The target is a bacterial L-rhamnose mutarotase.

Target sequence: MKRKASIMFVHQDKYEEYKQRHDDIWPEMAEALKAHGAHHYSIFLDEETGRLFAYLEIEDEEKWRKMADTEVCQRWWKSMAPLMKTNSDFSPVAIDLKEVFYLD

Starting nanobody (VHH) sequence: QVQLQESGGGLVEAGGSLRLSCLGSGLEFLSGTMGWFRQAPGKEREFVASIGGDGRSTNYADSVKGRFTISRDNAKNTVYLQMSSLKPEDTAVYYCAGGRGGRGVVWGQGTQVTVSS

In silico complex, binder last:
Amino acid sequence: MKRKASIMFVHQDKYEEYKQRHDDIWPEMAEALKAHGAHHYSIFLDEETGRLFAYLEIEDEEKWRKMADTEVCQRWWKSMAPLMKTNSDFSPVAIDLKEVFYLD
Amino acid sequence: QVQLQESGGGLVEAGGSLRLSCLGSGLEFLSGTMGWFRQAPGKEREFVASIGGDGRSTNYADSVKGRFTISRDNAKNTVYLQMSSLKPEDTAVYYCAGGRGGRGVVWGQGTQVTVSS
């Protein structure tokens, strides 16, 4: 499996709602993530800056890339867009991070 | 502790109807989106239908659109799946599911639906 990490950005006044929306994740969103090979998905918030640090492990890059084209993912992005910085297609603005250390 | 229990499955002839129920226990059941999934033998579990917490937002898999209706009664902590025009291809174990306050998805134990030709 490949390890992936990124930074996203939640608005300063939306921290609690961002957490609550993930606590109540849609069952179909959770199943779609699993079906597209996602594992060990964690999101951490830096409350001083509103930066969200996402980490996950993926089975296959091609399979994972198709997640964005799913109807459920596009509905999820639109529902979350008021809480966070997004591109014009409602996808989260994200900075991909380079892995610089791994200890098994 | 949140628990989900499905009921209403059984044996039915093709073209027939069944109504599945999913009874939730626990205070968190009614706060979010609930869904129905199904799994046929030797196949992966697939999405069937979902309904938002207010009962207004519904989504359906293409294979069941026009034949299945999801609904909920929050006063009874219950989600329903009305199935009509059933086909042998609808034969599966049906599961309901919902979010669990940041601890993933809660699944019921399932109810068998068998559609004879």
């Amino acid at each position: 499996m490949k390890r992936k990490a990124s930074i996203m950005f939640v608005h300063q006044d939306k921290y609690e709602e961002y957490k609550q929306r993930h606590d109540d994740i849609w069952p179909e969103m959770a199943e779609a993530l699993k079906a597209h090979g996602a594992h060990h998905y964690s999101i951490f918030l830096d409350e001083e800056t509103g930066r969200l640090f996402a980490y996950l492990e993926i089975e296959d890059e091609e399979k994972w890339r198709k997640m964005a084209d799913t109807e459920v993912c596009q509905r999820w992005w639109k529902s979350m867009a008021p809480l966070m910085k997004t591109n014009s297609d409602f996808s989260p603005v994200a900075i991909d991070l380079k892995e610089v250390f791994y200890l098994d | 502790q949140v628990q989900l229990q499905e009921s209403g499955g059984g044996l039915v002839e093709a073209g027939g109807s069944l109504r599945l129920s999913c009874l939730g226990s626990g205070l968190e059941f009614l706060s979010g989106t609930m869904g129905w999934f199904r799994q046929a033998p030797g196949k992966e579990r697939e999405f069937v239908a979902s309904i938002g917490g207010d009962g207004r937002s519904t989504n359906y898999a293409d294979s069941v659109k026009g034949r299945f209706t999801i609904s909920r009664d929050n006063a009874k902590n219950t989600v329903y799946l009305q199935m009509s025009s059933l086909k042998p291809e609808d034969t599966a174990v049906y599961y309901c599911a919902g979010g669990r306050g940041g601890r993933g998805v809660v699944w019921g134990q399932g109810t068998q639906v068998t559609v004879s030709s």

All structures and changes in binding described here come from computation, not experiment.

The first variant makes the change A97I in the binder's CDR3 (numbering is sequential along each chain), where Ala97 rests against the target's Pro27. The result is a predicted loss, and the starting design remains the baseline. The variant cannot be placed on the target with confidence, perhaps because a branched side chain needs more room than the proline ring leaves.

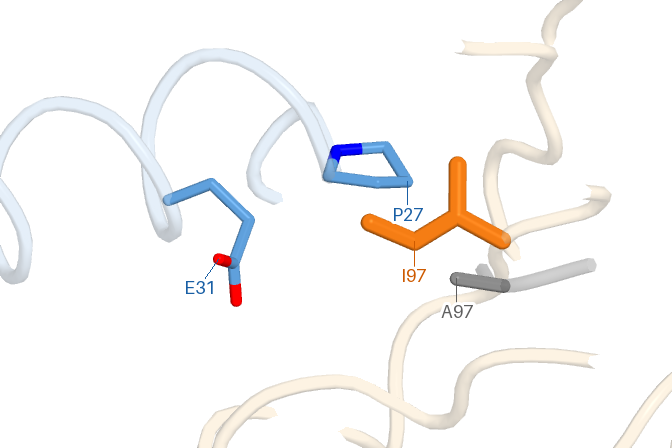
A97I beside the target's Pro27 and Glu31, with the old side chain gray, the new one orange and target residues blue. Dashes in these pictures mark polar contacts in a single prediction; the text goes by what most predictions agree on, which may be fewer bonds.

T33V alters CDR1, where the binder's Thr33 lies against the target's Trp26. This is predicted to weaken binding, and no reliable pose emerges. Valine has nearly the shape of threonine but lacks its hydroxyl, which suggests that polarity matters here.

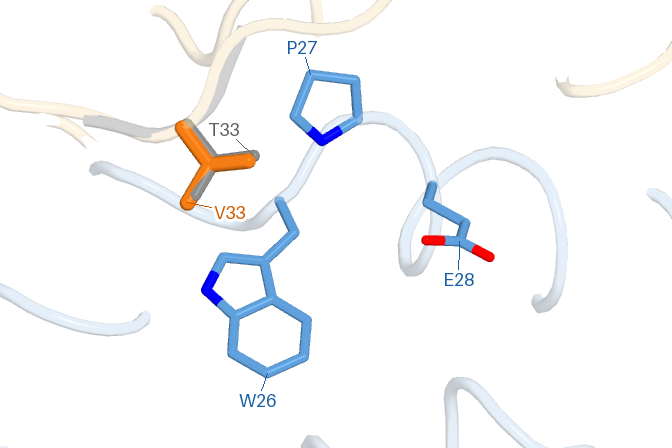
T33V with the target's Trp26, Pro27 and Glu28.

G102R replaces a CDR3 glycine whose backbone hydrogen-bonds to the backbone of the target's Asp23. Predicted binding is about the same, so the baseline stands. Arg102 finds no lasting partner, and the binder's Ala97 loses its contact with Pro27. The added positive charge apparently goes unused, despite the acidic residues on this part of the target.

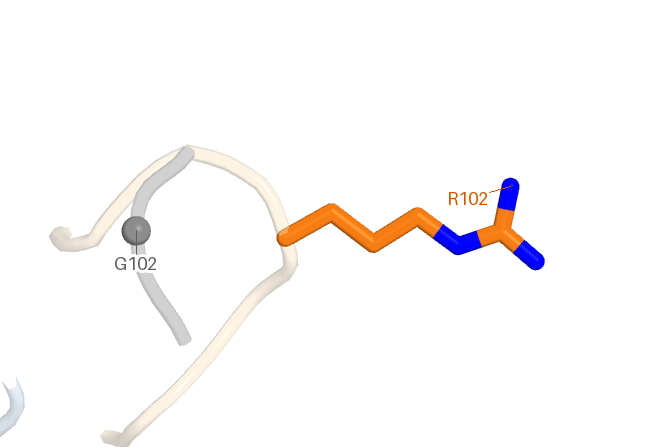
G102R, with the old binder laid onto the new pose and no target residue close enough to be drawn.

The next variant pairs T33H with R100K. Thr33 contacts the target's Trp26, while Arg100 in CDR3 only grazes its Asp23. Together they give a predicted gain, and both enter the baseline. His33 keeps the packing on Trp26 and adds a hydrogen bond to it, whereas Lys100 is as peripheral as the arginine was. A ring that can both pack and hydrogen-bond is a plausible source of the gain, though neither change is tested alone.

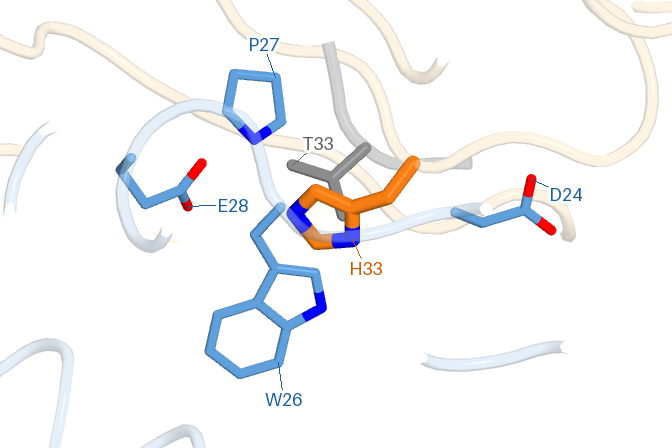
T33H among the target's Asp24, Trp26, Pro27 and Glu28.

G32N, H33L and N59E come together. In CDR1, Gly32 brushes the target's Asp24 and His33 packs and hydrogen-bonds with Trp26; in CDR2, Asn59 leans on the target's Arg75. The predicted loss is large, and all three are dropped. With no dependable pose, the cause is uncertain. Leucine cannot make the histidine's hydrogen bond, but the other changes could also be responsible, and any attraction between Glu59 and Arg75 fails to rescue the combination.

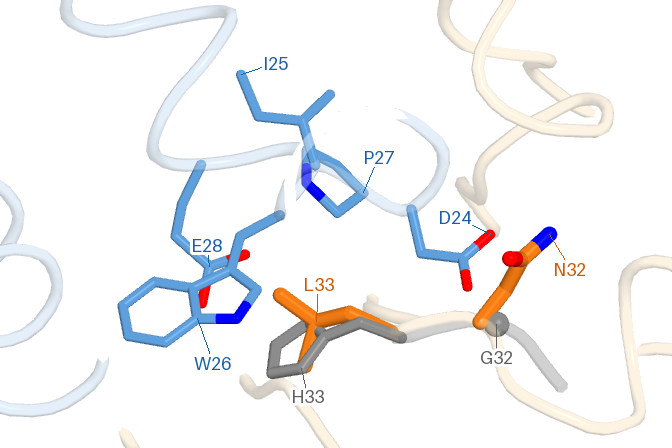
H33L and G32N, with the variant laid onto the earlier design's pose, near target residues Asp24 to Glu28.

N59G removes the CDR2 side chain that lies against the target's Arg75. Binding is predicted to weaken. Gly59 makes no consistent contact with the target, so the asparagine's reach to Arg75 probably contributes, although a glycine may also loosen the binder's backbone.

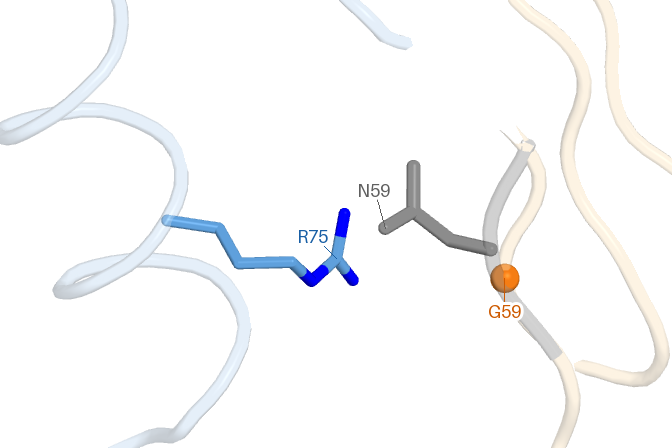
N59G and the target's Arg75.

G35F puts an aromatic ring at the end of CDR1, where Gly35 sits just within reach of the target's Pro27. A large predicted loss follows, and the model finds no convincing way to dock the variant. As with A97I, the likely problem is extra bulk where the proline approaches the body of the nanobody.

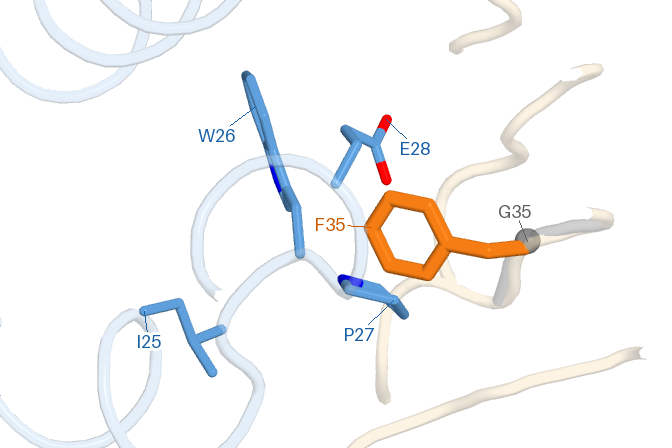
G35F, with the variant laid onto the earlier design's pose, beside the target's Ile25, Trp26, Pro27 and Glu28.

S31T adds a methyl group to a CDR1 serine that skims the target's Asp24. There is no clear predicted change, and serine stays. Thr31 holds no steady contact, consistent with a position on the rim of the interface.

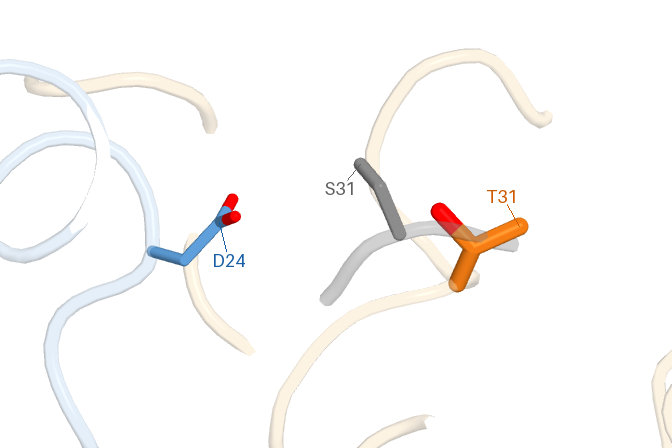
S31T near the target's Asp24.

G101L changes a CDR3 glycine that, in this baseline, only lightly meets the target's Asp23. Predicted binding stays level, and the change is not kept. Leu101 packs against Asp23, and the binder's His33 gains packing and hydrogen bonds with the target's Asp24, including its backbone. Meanwhile, Gly102 gives up its backbone hydrogen bond to Asp23. The loop seems to trade one set of contacts for another of similar worth.

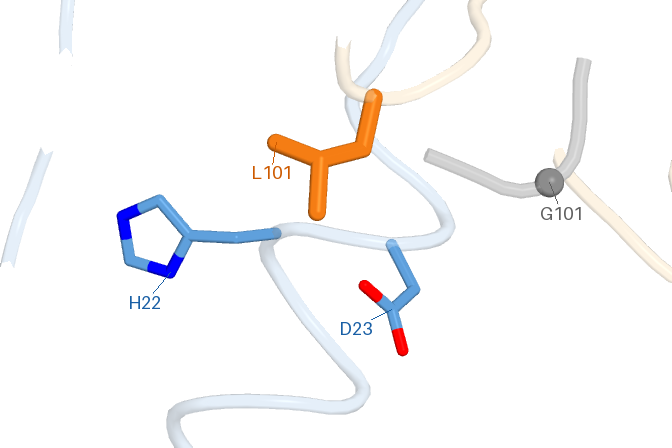
G101L, with the old binder laid onto the new pose, beside the target's His22 and Asp23.

K100N swaps a long, positive CDR3 side chain at the fringe of the target's Asp23 for a short, neutral one. The variant is predicted to strengthen binding and becomes the baseline. Asn100 makes the same marginal contact as the lysine, so the contacts do not explain the gain.

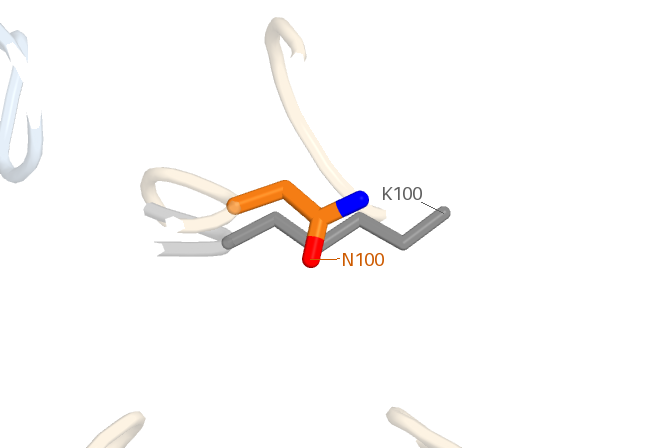
K100N, with no target residue close enough to be drawn.

S50N and G101S both alter hydrogen-bonding residues: Ser50 in CDR2 bonds to the target's Glu28, and Gly101 now bonds backbone to backbone with its Asp23. The pair is predicted to weaken binding sharply and is discarded. No trustworthy pose is found. Since position 101 has already tolerated leucine, suspicion falls more on Asn50, which may be too long to meet Glu28 as the serine does, but this variant cannot separate the two.

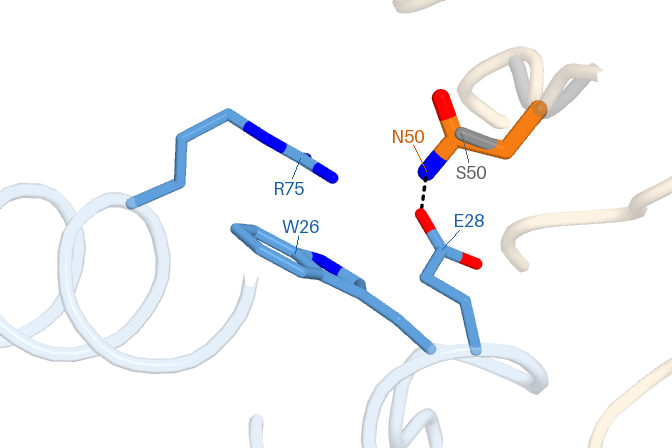
S50N with the target's Trp26, Glu28 and Arg75.

H33F exchanges one ring for another at the CDR1 position that packs on the target's Trp26 and hydrogen-bonds to it. This brings a large predicted loss. Phe33 still packs on Trp26 but cannot form the hydrogen bond, and the binder's Ser50 loses its bond to the target's Glu28 as well. Taken with T33V, this suggests that position 33 needs a polar group and that hydrophobic contact alone is insufficient.

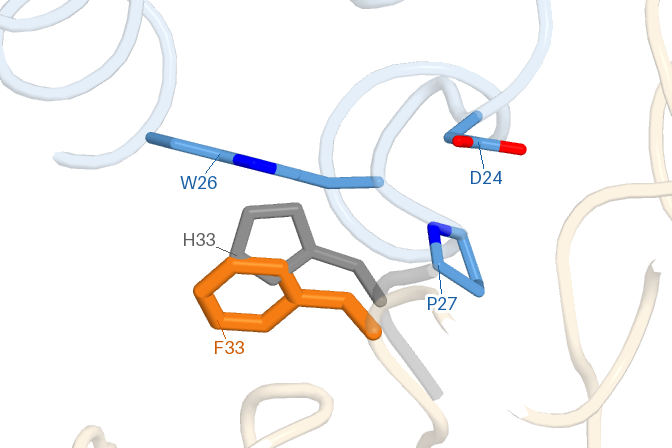
H33F beside the target's Asp24, Trp26 and Pro27.

G99A adds a methyl group in CDR3, where Gly99 has only glancing contact with the target's Asp23 and Ile25. The outcome is a predicted gain, and Ala99 is carried forward. It packs on the target's Asp24, and the binder's His33 also packs and hydrogen-bonds with that residue, while Ala97 slips off Pro27. The methyl may fill a small gap and steady a glycine-rich loop. Similar His33 contacts appeared with G101L without a gain, so they are unlikely to be the whole explanation.

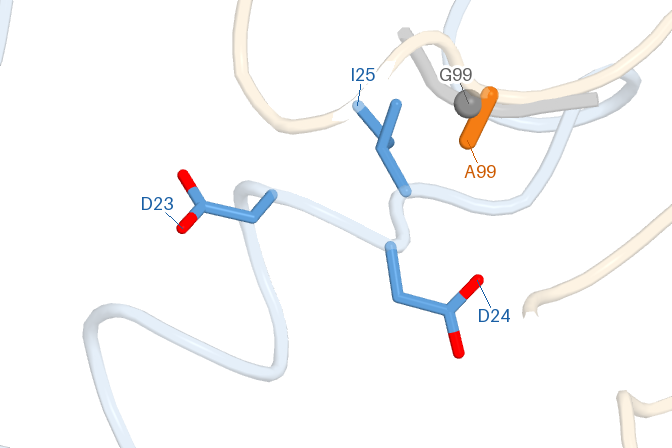
G99A with the target's Asp23, Asp24 and Ile25.

A99R lengthens the side chain that now sits against the target's Asp24 and gives it a positive charge. Relative to alanine, it is predicted to weaken binding. Arg99 packs on the target's Ile25 instead of pairing with an aspartate. The salt bridge from the binder's framework Arg45 to the target's Glu31 disappears, as does the backbone bond from Gly102 to Asp23. The long side chain probably shifts the binder enough to disturb distant contacts.

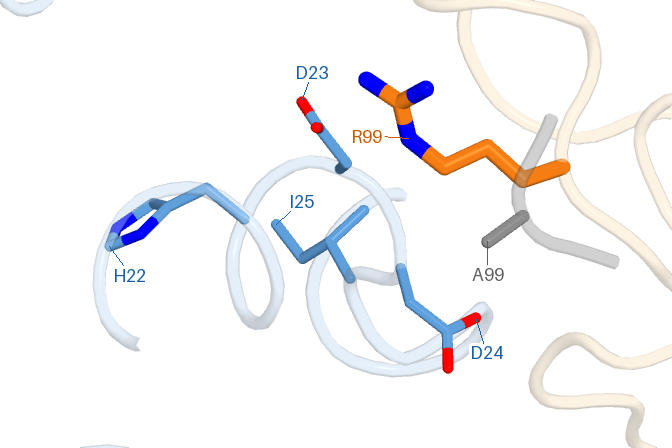
A99R among the target's His22, Asp23, Asp24 and Ile25.

G101Y places a large aromatic residue where the binder's Gly101 shares a backbone hydrogen bond with the target's Asp23. The prediction is essentially unchanged, and glycine is retained. Tyr101 packs on Asp23, but neither it nor Gly102 keeps a backbone bond there. As with leucine, side-chain packing appears to replace backbone bonding without improving on it.

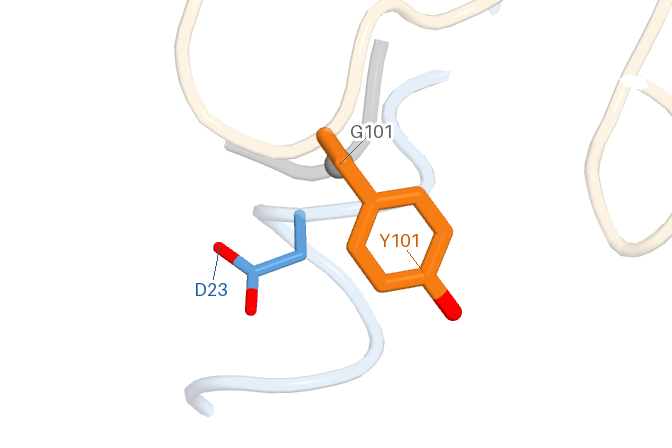
G101Y and the target's Asp23.

Another variant combines S31T, G98T and V105I. Ser31 has no regular partner in this baseline; in CDR3, Gly98 just reaches the target's Pro27 and Val105 packs against it. The combination is predicted to strengthen binding, and all three changes join the baseline. Ile105 now lies against the target's Ala30, Glu31 and Lys34, while Thr31 and Thr98 only brush Asp24 and Pro27, respectively. Ala99 no longer packs on Asp24, and Gly102 loses its backbone bond to Asp23. The isoleucine's reach along the target helix is a plausible contributor, and S31T alone was neutral earlier, but the gain cannot be assigned to any one change.

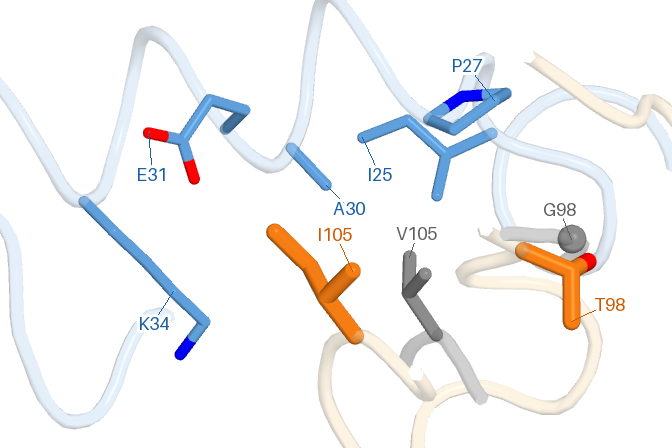
V105I and G98T with the target's Ile25, Pro27, Ala30, Glu31 and Lys34.

G102A modifies a CDR3 glycine that by now only grazes the target's Asp23. It yields neither a predicted gain nor a loss, and the baseline is unchanged. Ala102 makes no persistent contact. Like the earlier arginine, it suggests that a side chain here has little to engage.

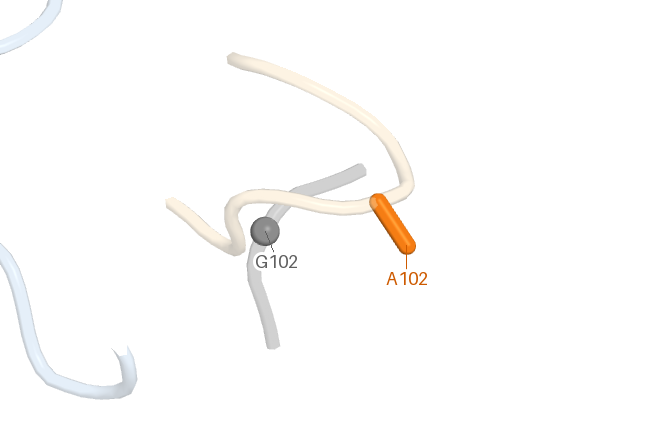
G102A, with no target residue close enough to be drawn.

N100R restores the starting residue at a CDR3 position where Asn100 has no stable contact with the target. The result is a predicted gain, and the arginine is kept. Arg100 lightly touches the target's Asp23, Asp24 and Ile25, and the binder's Asn59 gains a hydrogen bond to the target's Arg75. Attraction to the aspartates may help, but no salt bridge appears, and asparagine previously outperformed the positively charged lysine. The preference therefore seems to depend on the particular side chain and the surrounding loop, which has since changed.

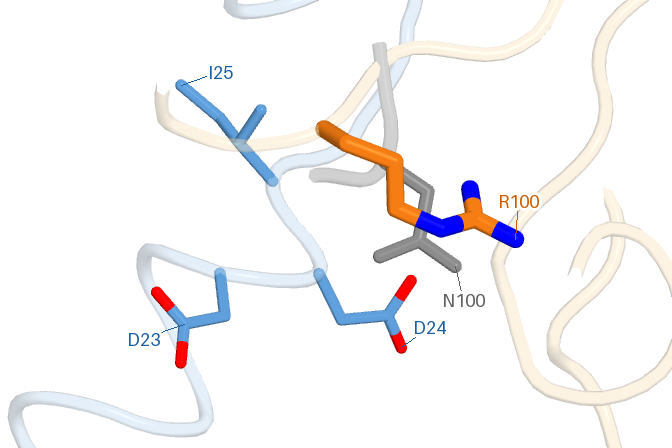
N100R beside the target's Asp23, Asp24 and Ile25.

This variant is the best design overall. It differs from the start by S31T, T33H, G98T, G99A and V105I, is predicted to bind far more strongly, and has a confidently modelled interface.

Final sequence: QVQLQESGGGLVEAGGSLRLSCLGSGLEFLTGHMGWFRQAPGKEREFVASIGGDGRSTNYADSVKGRFTISRDNAKNTVYLQMSSLKPEDTAVYYCATARGGRGIVWGQGTQVTVSS

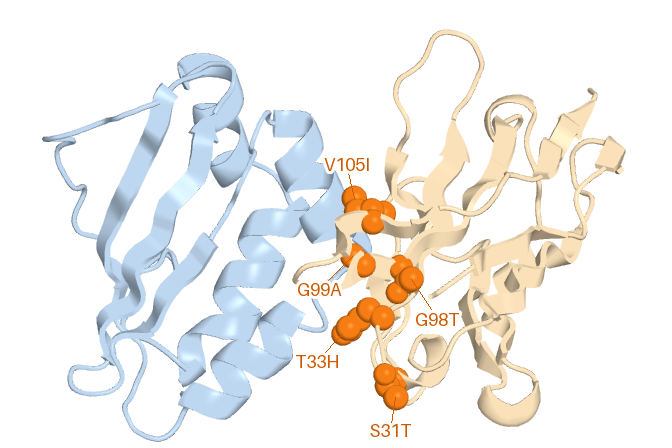
The final complex, with the target pale blue, the binder pale orange and the side chains that differ from the start as orange spheres.

The predictions favor a binder that covers the target's loop from Asp24 to Trp26 and the helix that follows it. Binder position 33 does best with a side chain that can both pack and hydrogen-bond: in the final model, histidine rests on Asp24 and Trp26 and makes a backbone hydrogen bond with Asp24. Small polar residues suit CDR2, where Ser50 bonds to the target's Glu28 and Asn59 to its Arg75. Framework aromatics cover the helix, with Phe37 on Pro27, Glu28 and Glu31, Phe47 on Glu28, and Trp107 on Glu31. These persist from the start, though no replacements are tested.

In CDR3, the models favor alanine at 99 and accommodate isoleucine at 105, against the target's Ala30 and Glu31. Gly101 supplies a backbone bond to the target's Asp23, and larger residues there or at 102 bring no predicted benefit. Arginine is preferred to asparagine at 100 in the final loop, but that choice may not transfer to another.

The predictions argue against bulk at binder positions 35 and 97 near the target's Pro27, purely hydrophobic residues at 33, removal of the side chain at 59, and arginine at 99. Although the site is acidic, the models reward a close fit and well-placed hydrogen bonds more consistently than added positive charge.